Designing a minibinder against a marine tail tube protein

The target was a tail tube protein from a marine metagenome, or possibly one domain of it. The site combined its N-terminal segment, including a short helix, with neighbouring strands and loops that carried both aromatic and charged side chains.

Target sequence: MFDISRYFRKGGNNSIEFKNGANLSYAGPSHTLVNSGTELDRWYVGEFMGAEYTITCDVDTNRKEVIKALTTASPNKANIVVYGRSNLGDDLLELEVVVTDSFFSLVAYPREQDDSTVIQGAKMIFSANYYKTLNEATAS

Starting binder, 86 residues in three helices: SREEEKKELEEFLEEIKKLMEELRKIVNNKEGKGIAEQLIAGMSKAIGDVEMQVDQDEDFQEYKEEVKFLFEVFEELRKKVKKALQ

Predicted structure:
């Protein structure tokens, strides 16, 4: 479950490498969608100011969704823009973002389906690139 | 098993503590600037993942205070490292 090598790649001569400098091409663990919301990802806003996500949701053969989203956060607020959504029918996920106690959280909720089908139990995974905070003002 | 998962988390927290000691050395030596920035970014993400796990899972509630304290220590060290590397 927890393994430090998921966050670092050892380079030659005791170096530690990240993909894209401070950016991490990160594949999060599998999540199961629940009606009360499923937190997909969390990160410290002191170190990062945003992330770019690709999120997939898989219910069954004809109910799949891939989402592209940009997020931005500070210690006081967060915002999300979904700029791409591809599915085979109805939209499956609603995404929300919040900052609590200096941590950004990305939460997924099931959307209402036109035929009243329940999609609780769908599987989700994401990949992300994180962007470093550049100005750590005194309000950090 | 649950006990194996707890042992893995405890070992992971110990690994994070070891990395914080490496960061402390960088403050004193000023070598490894590129490594320091990468360590800080990776540790920031790792601590966030641990916080998410202990918040979501009742069986891991006993680690919440340790993780919170670890983050506070990490943030103080992170600030010192970033200042030292200016």
């Amino acid at each position: 479950m927890f393994d430090i090598s998921r966050y670092f790649r050892k380079g030659g001569n005791n170096s530690i490498e990240f993909k894209n400098g401070a950016n991490l091409s990160y594949a999060g663990p599998s999540h199961t969608l629940v009606n009360s919301g499923t937190e997909l990802d969390r990160w410290y806003v002191g170190e990062f100011m945003g992330a770019e996500y690709t999120i997939t949701c898989d219910v069954d053969t004809n109910r799949k969704e891939v989402i592209k989203a940009l997020t931005t956060a500070s210690p006081n607020k967060a915002n999300i823009v979904v700029y791409g959504r591809s599915n085979l029918g109805d939209d499956l996920l609603e995404l929300e973002v919040v900052v609590t106690d200096s941590f950004f959280s990305l939460v997924a909720y099931p959307r209402e389906q036109d035929d009243s089908t329940v999609i609780q139990g769908a599987k989700m995974i994401f990949s992300a690139n994180y962007y470093k905070t550049l100005n750590e003002a005194t309000a950090s | 098993s649950r006990e194996e998962e707890k042992k893995e988390l405890e070992e992971f927290l110990e690994e994070i503590k070891k990395l914080m000691e490496e960061l402390r050395k960088i403050v004193n030596n000023k070598e490894g600037k590129g490594i320091a920035e990468q360590l800080i970014a990776g540790m920031s993400k790792a601590i966030g993942d641990v916080e998410m796990q202990v918040d979501q899972d009742e069986d891991f509630q006993e680690y919440k205070e340790e993780v919170k304290f670890l983050f506070e220590v990490f943030e103080e060290l992170r600030k010192k490292v970033k200042k030292a590397l200016q």

In the starting model, binder helix 1 lay against target Phe2, Ile4 and Tyr7, helix 2 ran across the middle of the site past target Asp41 and Arg42, and helix 3 reached target Tyr44 and Glu47. Every structure and binding outcome here came from prediction, and none was measured. Each round changed the best design so far, which I call the template.

Round 1. Introducing Phe12 to Leu and Arg78 to Lys was predicted to lower binding. Binder Phe12 had rested on target Phe2, Asp3, Ile4 and Tyr7, while binder Arg78 had formed salt bridges with target Glu47 and Glu136. The variant could not be placed reliably, and since both ends of the interface were altered, neither change could be blamed alone.

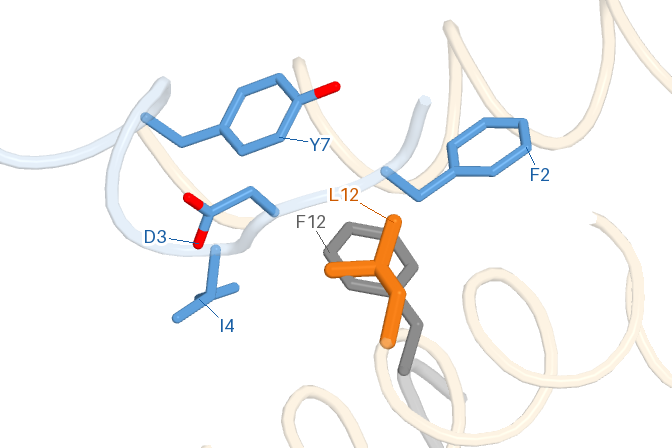
Binder Phe12 to Leu beside target Phe2, Asp3, Ile4 and Tyr7, with the old side chain gray, the new one orange and target residues blue. Throughout, dashed lines are the polar contacts of just the one model drawn; some don't hold up in repeat predictions, and the text doesn't count them.

Round 2. Carrying Met43 to Arg and Gln53 to Leu, the modelled complex appeared less stable than the template. Binder Met43 had grazed target Phe8, and binder Gln53 had leaned on target Phe2. A new charge beside a hydrophobic patch may have been costly, as may the loss of a polar side chain, but there was no dependable model to check.

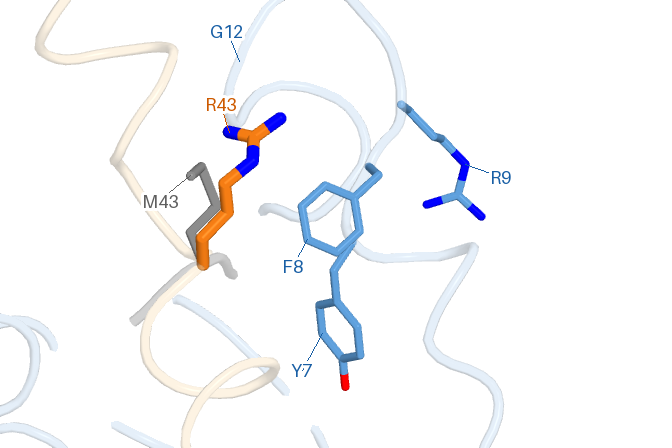
Binder Met43 to Arg near target Tyr7, Phe8 and Arg9.

Round 3. With Phe71 to His and Arg78 to Gln, interaction was predicted to be disfavoured. Binder Phe71 had sat against target Tyr44 and Phe103. Histidine offered those rings a smaller, more polar partner, and glutamine could not reproduce the arginine's salt bridges. Either could have mattered, although the variant's placement was uncertain.

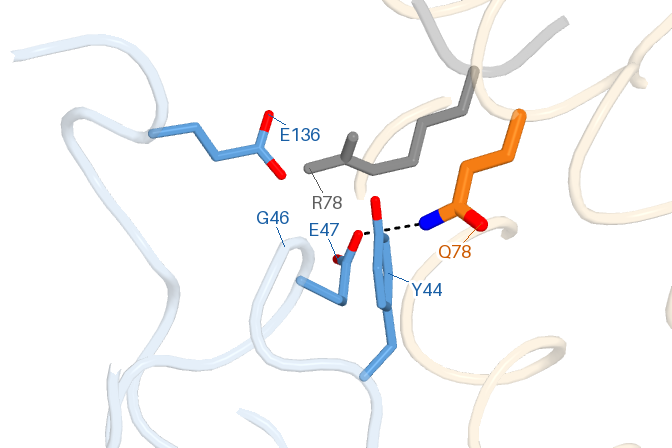
Binder Arg78 to Gln with target Tyr44, Gly46, Glu47 and Glu136.

Round 4. Changing Ser44 to Gly and Gln56 to Leu lowered predicted binding. Binder Ser44 had touched target Glu47, and binder Gln56 had only just reached target Glu39. No trustworthy arrangement emerged. Glycine may have loosened helix 2, and leucine was perhaps a poor neighbour for an acid.

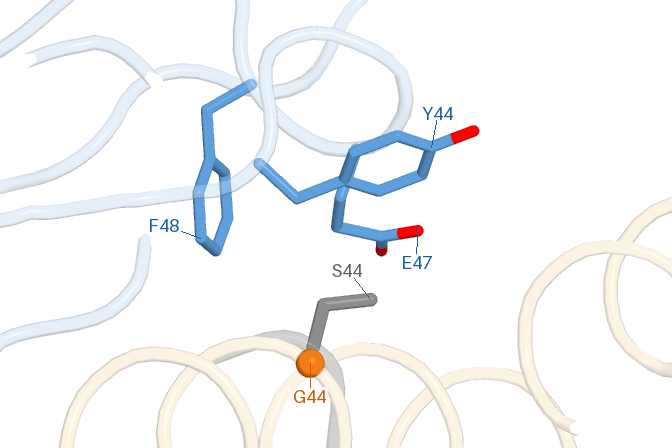
Binder Ser44 to Gly near target Tyr44, Glu47 and Phe48.

Round 5. With Met52 to Glu alone, the computed complex looked less stable than the template. The methionine had stretched along target Glu39, Leu40, Asp41 and Arg42. The variant had no reliable placement, but a reasonable inference was that glutamate gave up hydrophobic packing and brought negative charge up against the strand's acids.

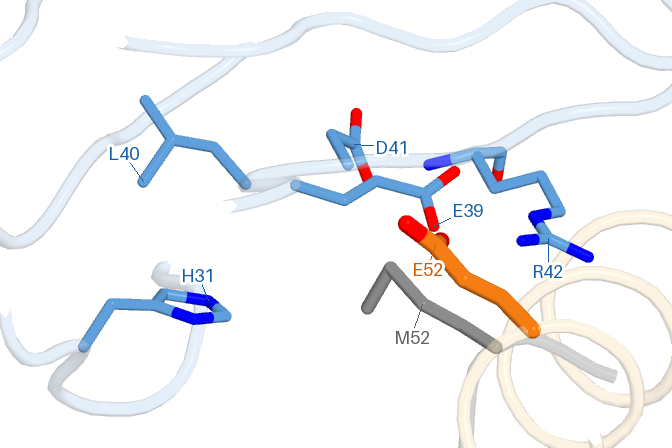
Binder Met52 to Glu, laid onto the template's pose, with target His31 and Glu39 through Arg42.

Round 6. Under Glu37 to Gln and Glu75 to Leu, predicted interaction was essentially unaffected. Binder position 37 went from a glancing contact to a hydrogen bond with target Lys132. Binder Leu75 still touched target Tyr44 but lacked the glutamate's hydrogen bond. Elsewhere, binder Phe60 met target Phe2, and binder Lys82 lost its salt bridge to target Glu47. Gains and losses may have cancelled, and the starting design remained the template.

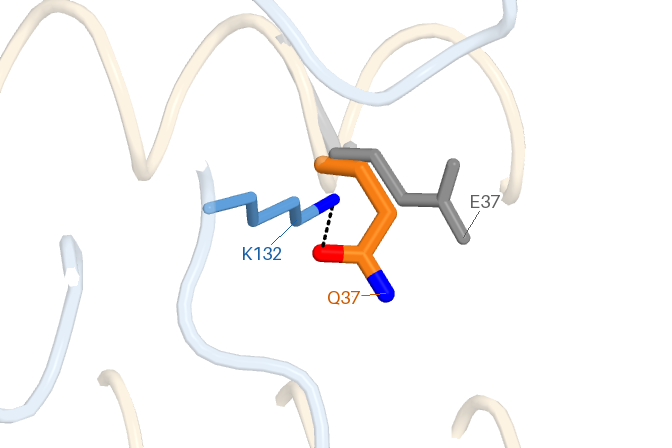
Binder Glu37 to Gln beside target Lys132.

Round 7. Introducing Leu39 to Phe and Arg78 to Lys was expected to weaken binding. Binder Leu39 had nestled against target Phe8, where a ring may have been too bulky, though the model was too uncertain to tell. Lysine kept the charge at position 78 but perhaps not the arginine's packing on target Tyr44 or its hydrogen bond to the target Gly46 backbone. As in round 1, its effect was not isolated.

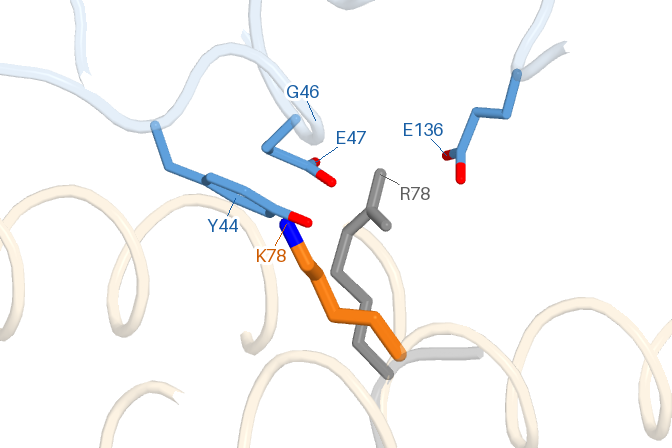
Binder Arg78 to Lys, laid onto the template's pose, with target Tyr44, Gly46, Glu47 and Glu136.

Round 8. Carrying Gln53 to Glu and Gln56 to Arg, the modelled complex appeared more stable, and this became the template. Binder Glu53 lay on target Phe2 as the glutamine had, and binder Arg56 brushed target His31 as well as Glu39. Binder Phe60 also reached target Phe2, but that had happened in round 6 without a net benefit. Attraction between the arginine and target Glu39 may have helped, though the contacts explained little.

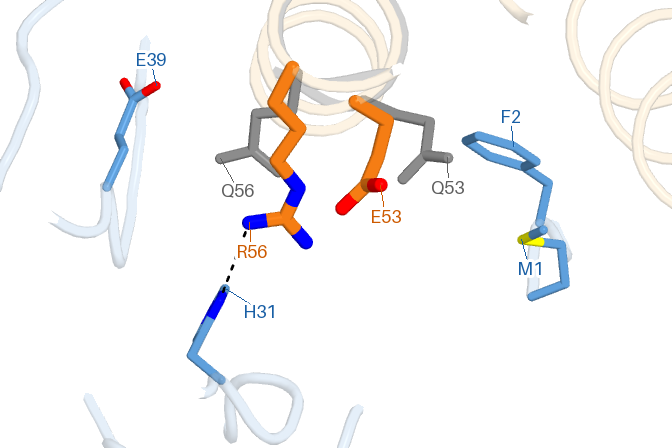
Binder Gln53 to Glu and Gln56 to Arg with target Met1, Phe2, His31 and Glu39.

Round 9. With Gly48 to Ala, interaction was predicted to be strongly favoured. Glycine had scarcely reached target Arg42 and Phe103, whereas the new methyl group pressed against both. Binder Arg56 also gained a hydrogen bond to the backbone of target Glu39. Alanine probably filled a small gap while steadying the helix, and it was carried forward.

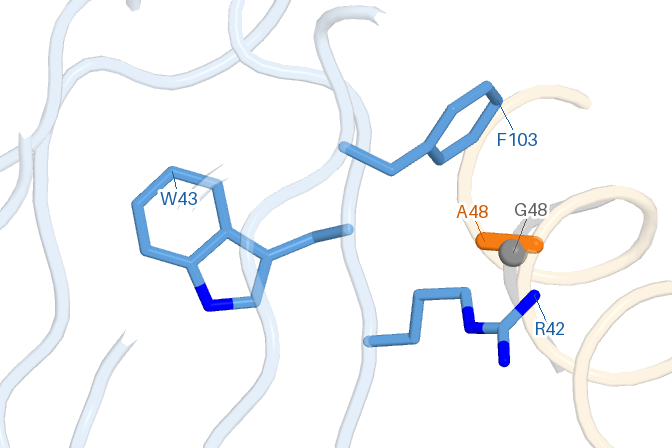
Binder Gly48 to Ala with target Arg42, Trp43 and Phe103.

Round 10. Introducing Asp49 to Glu and Arg56 to Leu sharply lowered predicted binding. Binder Glu49 kept the aspartate's hydrogen bonds to target Tyr7 and Tyr26 and even added a salt bridge to target Arg6. However, binder Leu56 lost the arginine's hydrogen bonds to target His31 and the Glu39 backbone, and binder Met52 came away from target Leu40. The looser hold on that strand may have outweighed the new salt bridge.

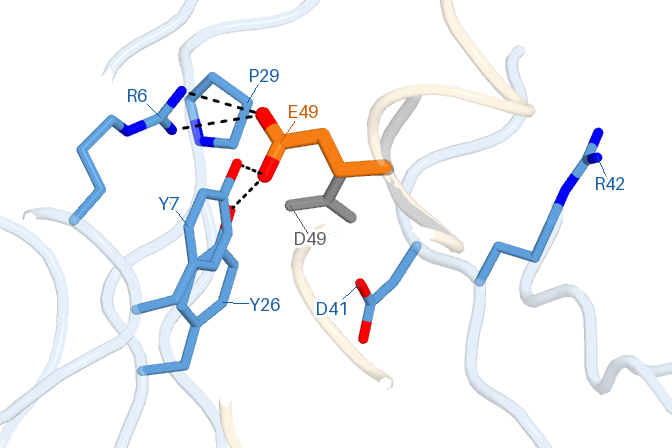
Binder Asp49 to Glu among target Arg6, Tyr7, Tyr26 and Asp41.

Round 11. With Phe12 to Leu and Gln38 to Glu, the computed complex appeared less stable than the template. Binder Leu12 still touched target Phe2, Ile4 and Tyr7 but no longer Asp3, while binder position 38 stayed on target Phe18. The smaller side chain may have covered the N-terminal patch less well, consistent with round 1, but the added charge could also have contributed.

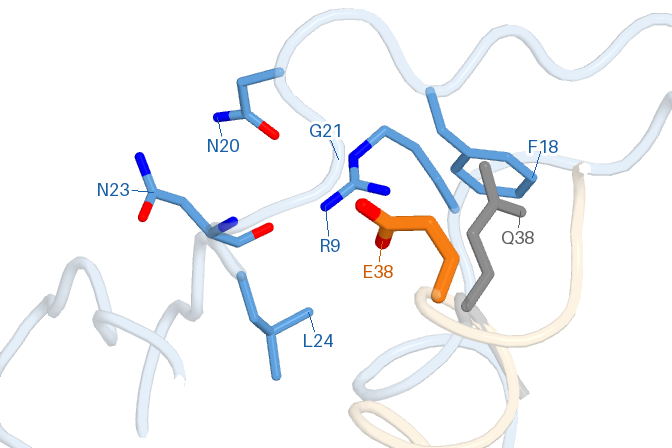
Binder Gln38 to Glu near target Arg9, Phe18 and Leu24.

Round 12. Under Met52 to Phe, modelled interaction was strongly disfavoured. The ring kept target Glu39 and Arg42 and picked up His31, but lost Leu40 and Asp41. Binder Arg56 also lost its hydrogen bonds to target His31 and Glu39. Taken with round 5, this suggested that the strand suited a slender, flexible, nonpolar side chain.

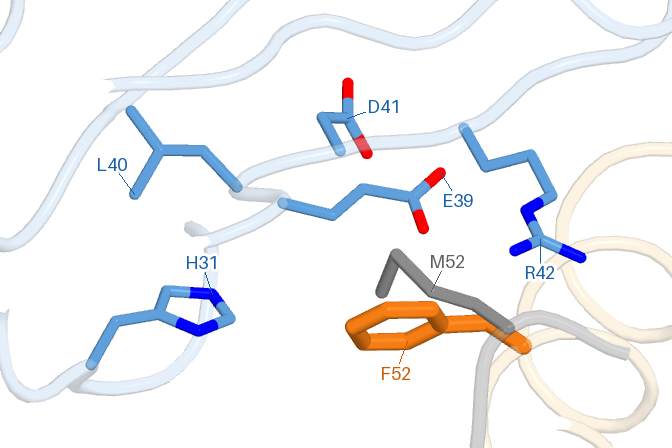
Binder Met52 to Phe with target His31 and Glu39 through Arg42.

Round 13. Changing Glu8 to Val and Met43 to Trp was predicted to reduce binding. Both old side chains had made only marginal contact, whereas binder Val8 settled on target Met1 and Phe2, and binder Trp43 on target Phe8. Meanwhile, binder Phe60 left target Phe2, and binder Arg78 stopped packing against target Glu47. The added hydrophobic contact seemed to come at the expense of the existing fit.

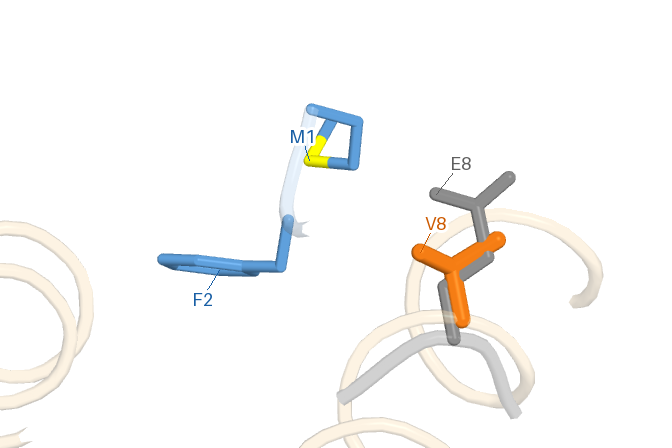
Binder Glu8 to Val beside target Met1 and Phe2.

Round 14. Carrying Val50 to Lys and Glu53 to Val, the predicted complex appeared far less stable than the template. Both binder positions had rested on target Phe2, and the variant found no convincing placement. Lysine may have forced a charge into a hydrophobic contact, while valine, branched close to the backbone, may have strained the helix.

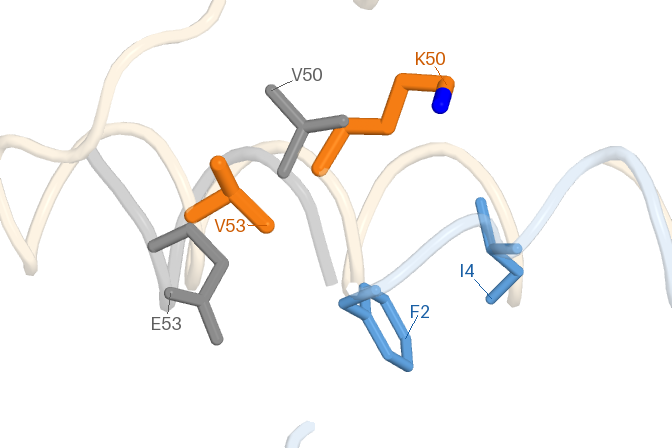
Binder Val50 to Lys and Glu53 to Val with target Phe2 and Ile4.

Round 15. With Glu53 to Ile alone, interaction was predicted to be heavily disfavoured. Isoleucine did not keep the glutamate's contact with target Phe2, and the binder shifted. Its Leu9 and Phe12 also left target Phe2, while its Arg24 met target Tyr44 and Glu47. An aromatic neighbour evidently did not call for a hydrophobic residue here, in line with the leucine and valine variants of rounds 2 and 14.

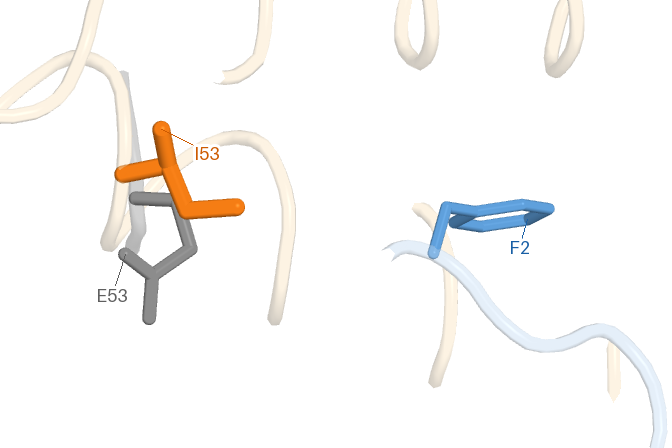
Binder Glu53 to Ile beside target Phe2.

Round 16. Introducing Ala41 to Ser and Ser44 to Ala raised predicted binding. Binder Ser41 kept the alanine's contact with target Phe48 and added a hydrogen bond to target Glu47, against which binder position 44 still packed. Moving the hydroxyl about one helical turn may have aimed it better, even though binder Glu37 now sat close to that same target acid. Both changes entered the template, with their contributions unseparated.

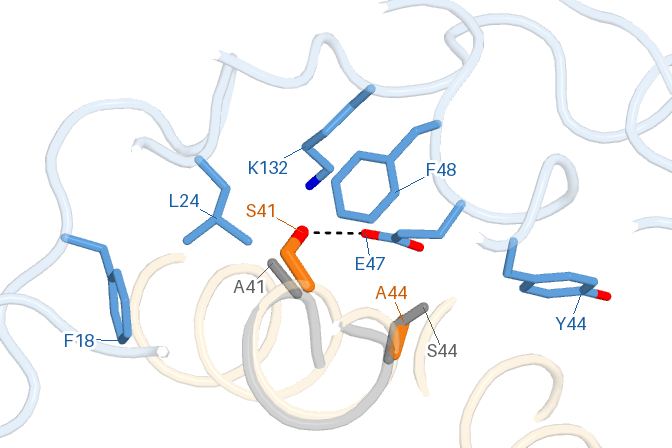
Binder Ala41 to Ser and Ser44 to Ala near target Phe18, Tyr44, Glu47 and Phe48.

Round 17. Carrying Arg56 to Asn and Lys80 to Glu, the modelled complex appeared about as stable as the template, which was retained. Binder Asn56 hydrogen bonded to target Glu39 in place of the arginine's backbone bond, and binder position 80 had no lasting target contact either way. Binder Asp55 gained packing on target Arg42, while binder Glu37 lost a salt bridge to target Lys132. Hydrogen bonding may therefore have mattered more than charge at position 56.

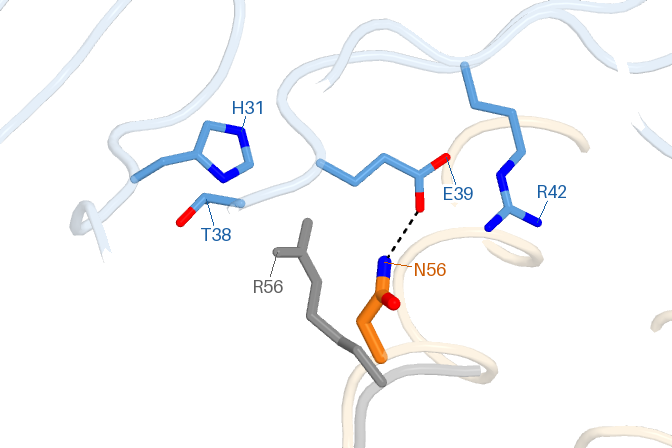
Binder Arg56 to Asn with target His31, Thr38, Glu39 and Arg42.

Round 18. Under Glu51 to Ser, predicted interaction was about unchanged. The glutamate had leaned on target Phe103, whereas serine hydrogen bonded to target Arg42 through its side chain and backbone. Binder Glu37 lost its salt bridge to target Lys132, but some like-charge pairings also eased. It looked like an even trade, and the change was not kept.

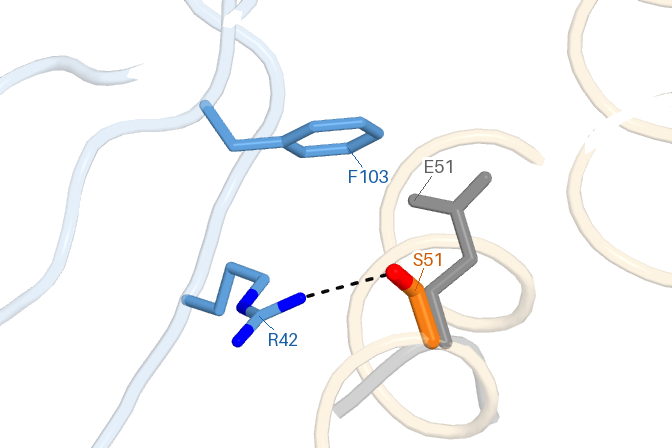
Binder Glu51 to Ser with target Arg42 and Phe103.

Round 19. Introducing Ala48 to Leu was predicted to lower binding greatly. In the template, the alanine was tucked against target Trp43 and Phe103, and with leucine the binder could not be positioned with any certainty. Since glycine had also fared much worse than alanine, the space probably fitted a methyl group and little more.

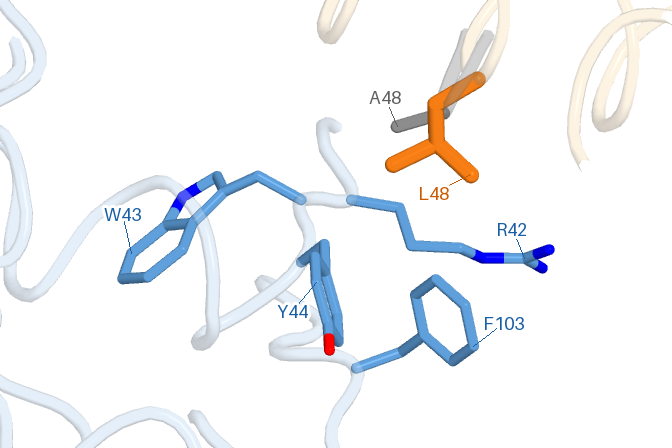
Binder Ala48 to Leu with target Arg42, Trp43, Tyr44 and Phe103.

The best design was the round 16 template, predicted to bind far better than the start. It carried Ala41 to Ser, Ser44 to Ala, Gly48 to Ala, Gln53 to Glu and Gln56 to Arg, all on helix 2, and its interface was modelled with confidence.

Final sequence: SREEEKKELEEFLEEIKKLMEELRKIVNNKEGKGIAEQLISGMAKAIADVEMEVDRDEDFQEYKEEVKFLFEVFEELRKKVKKALQ

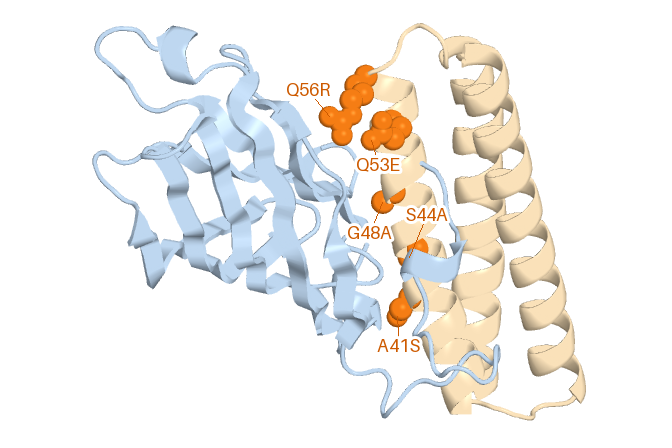
The whole final complex, with the target pale blue, the binder pale orange and side chains that differ from the start as orange spheres.

Overall, the predictions favoured a closely fitted helix 2. The clearest evidence, from single changes, supported alanine at binder position 48 against target Trp43 and Phe103, methionine at 52 along target Glu39 to Arg42, and glutamate over isoleucine at 53 beside target Phe2. Paired changes supported binder Ser41 with Ala44 near target Glu47, and a hydrogen bond donor such as arginine or asparagine at 56. Binder positions 37, 51, 75 and 80 tolerated the substitutions tried.

With less certainty, the predictions favoured keeping the binder's hydrophobic Phe12, Leu39 and Val50 on the target's N-terminal segment, its Asp49 by target Tyr7 and Tyr26, and its Phe71 and Arg78 around target Tyr44, since these were only changed in pairs. Binder Lys45 formed a central salt bridge with target Asp41 but was never varied. The things to avoid were bulk at binder position 48, an acid or a ring at 52, branched hydrophobic residues at 53 and probably 56, and new contacts that displaced established ones.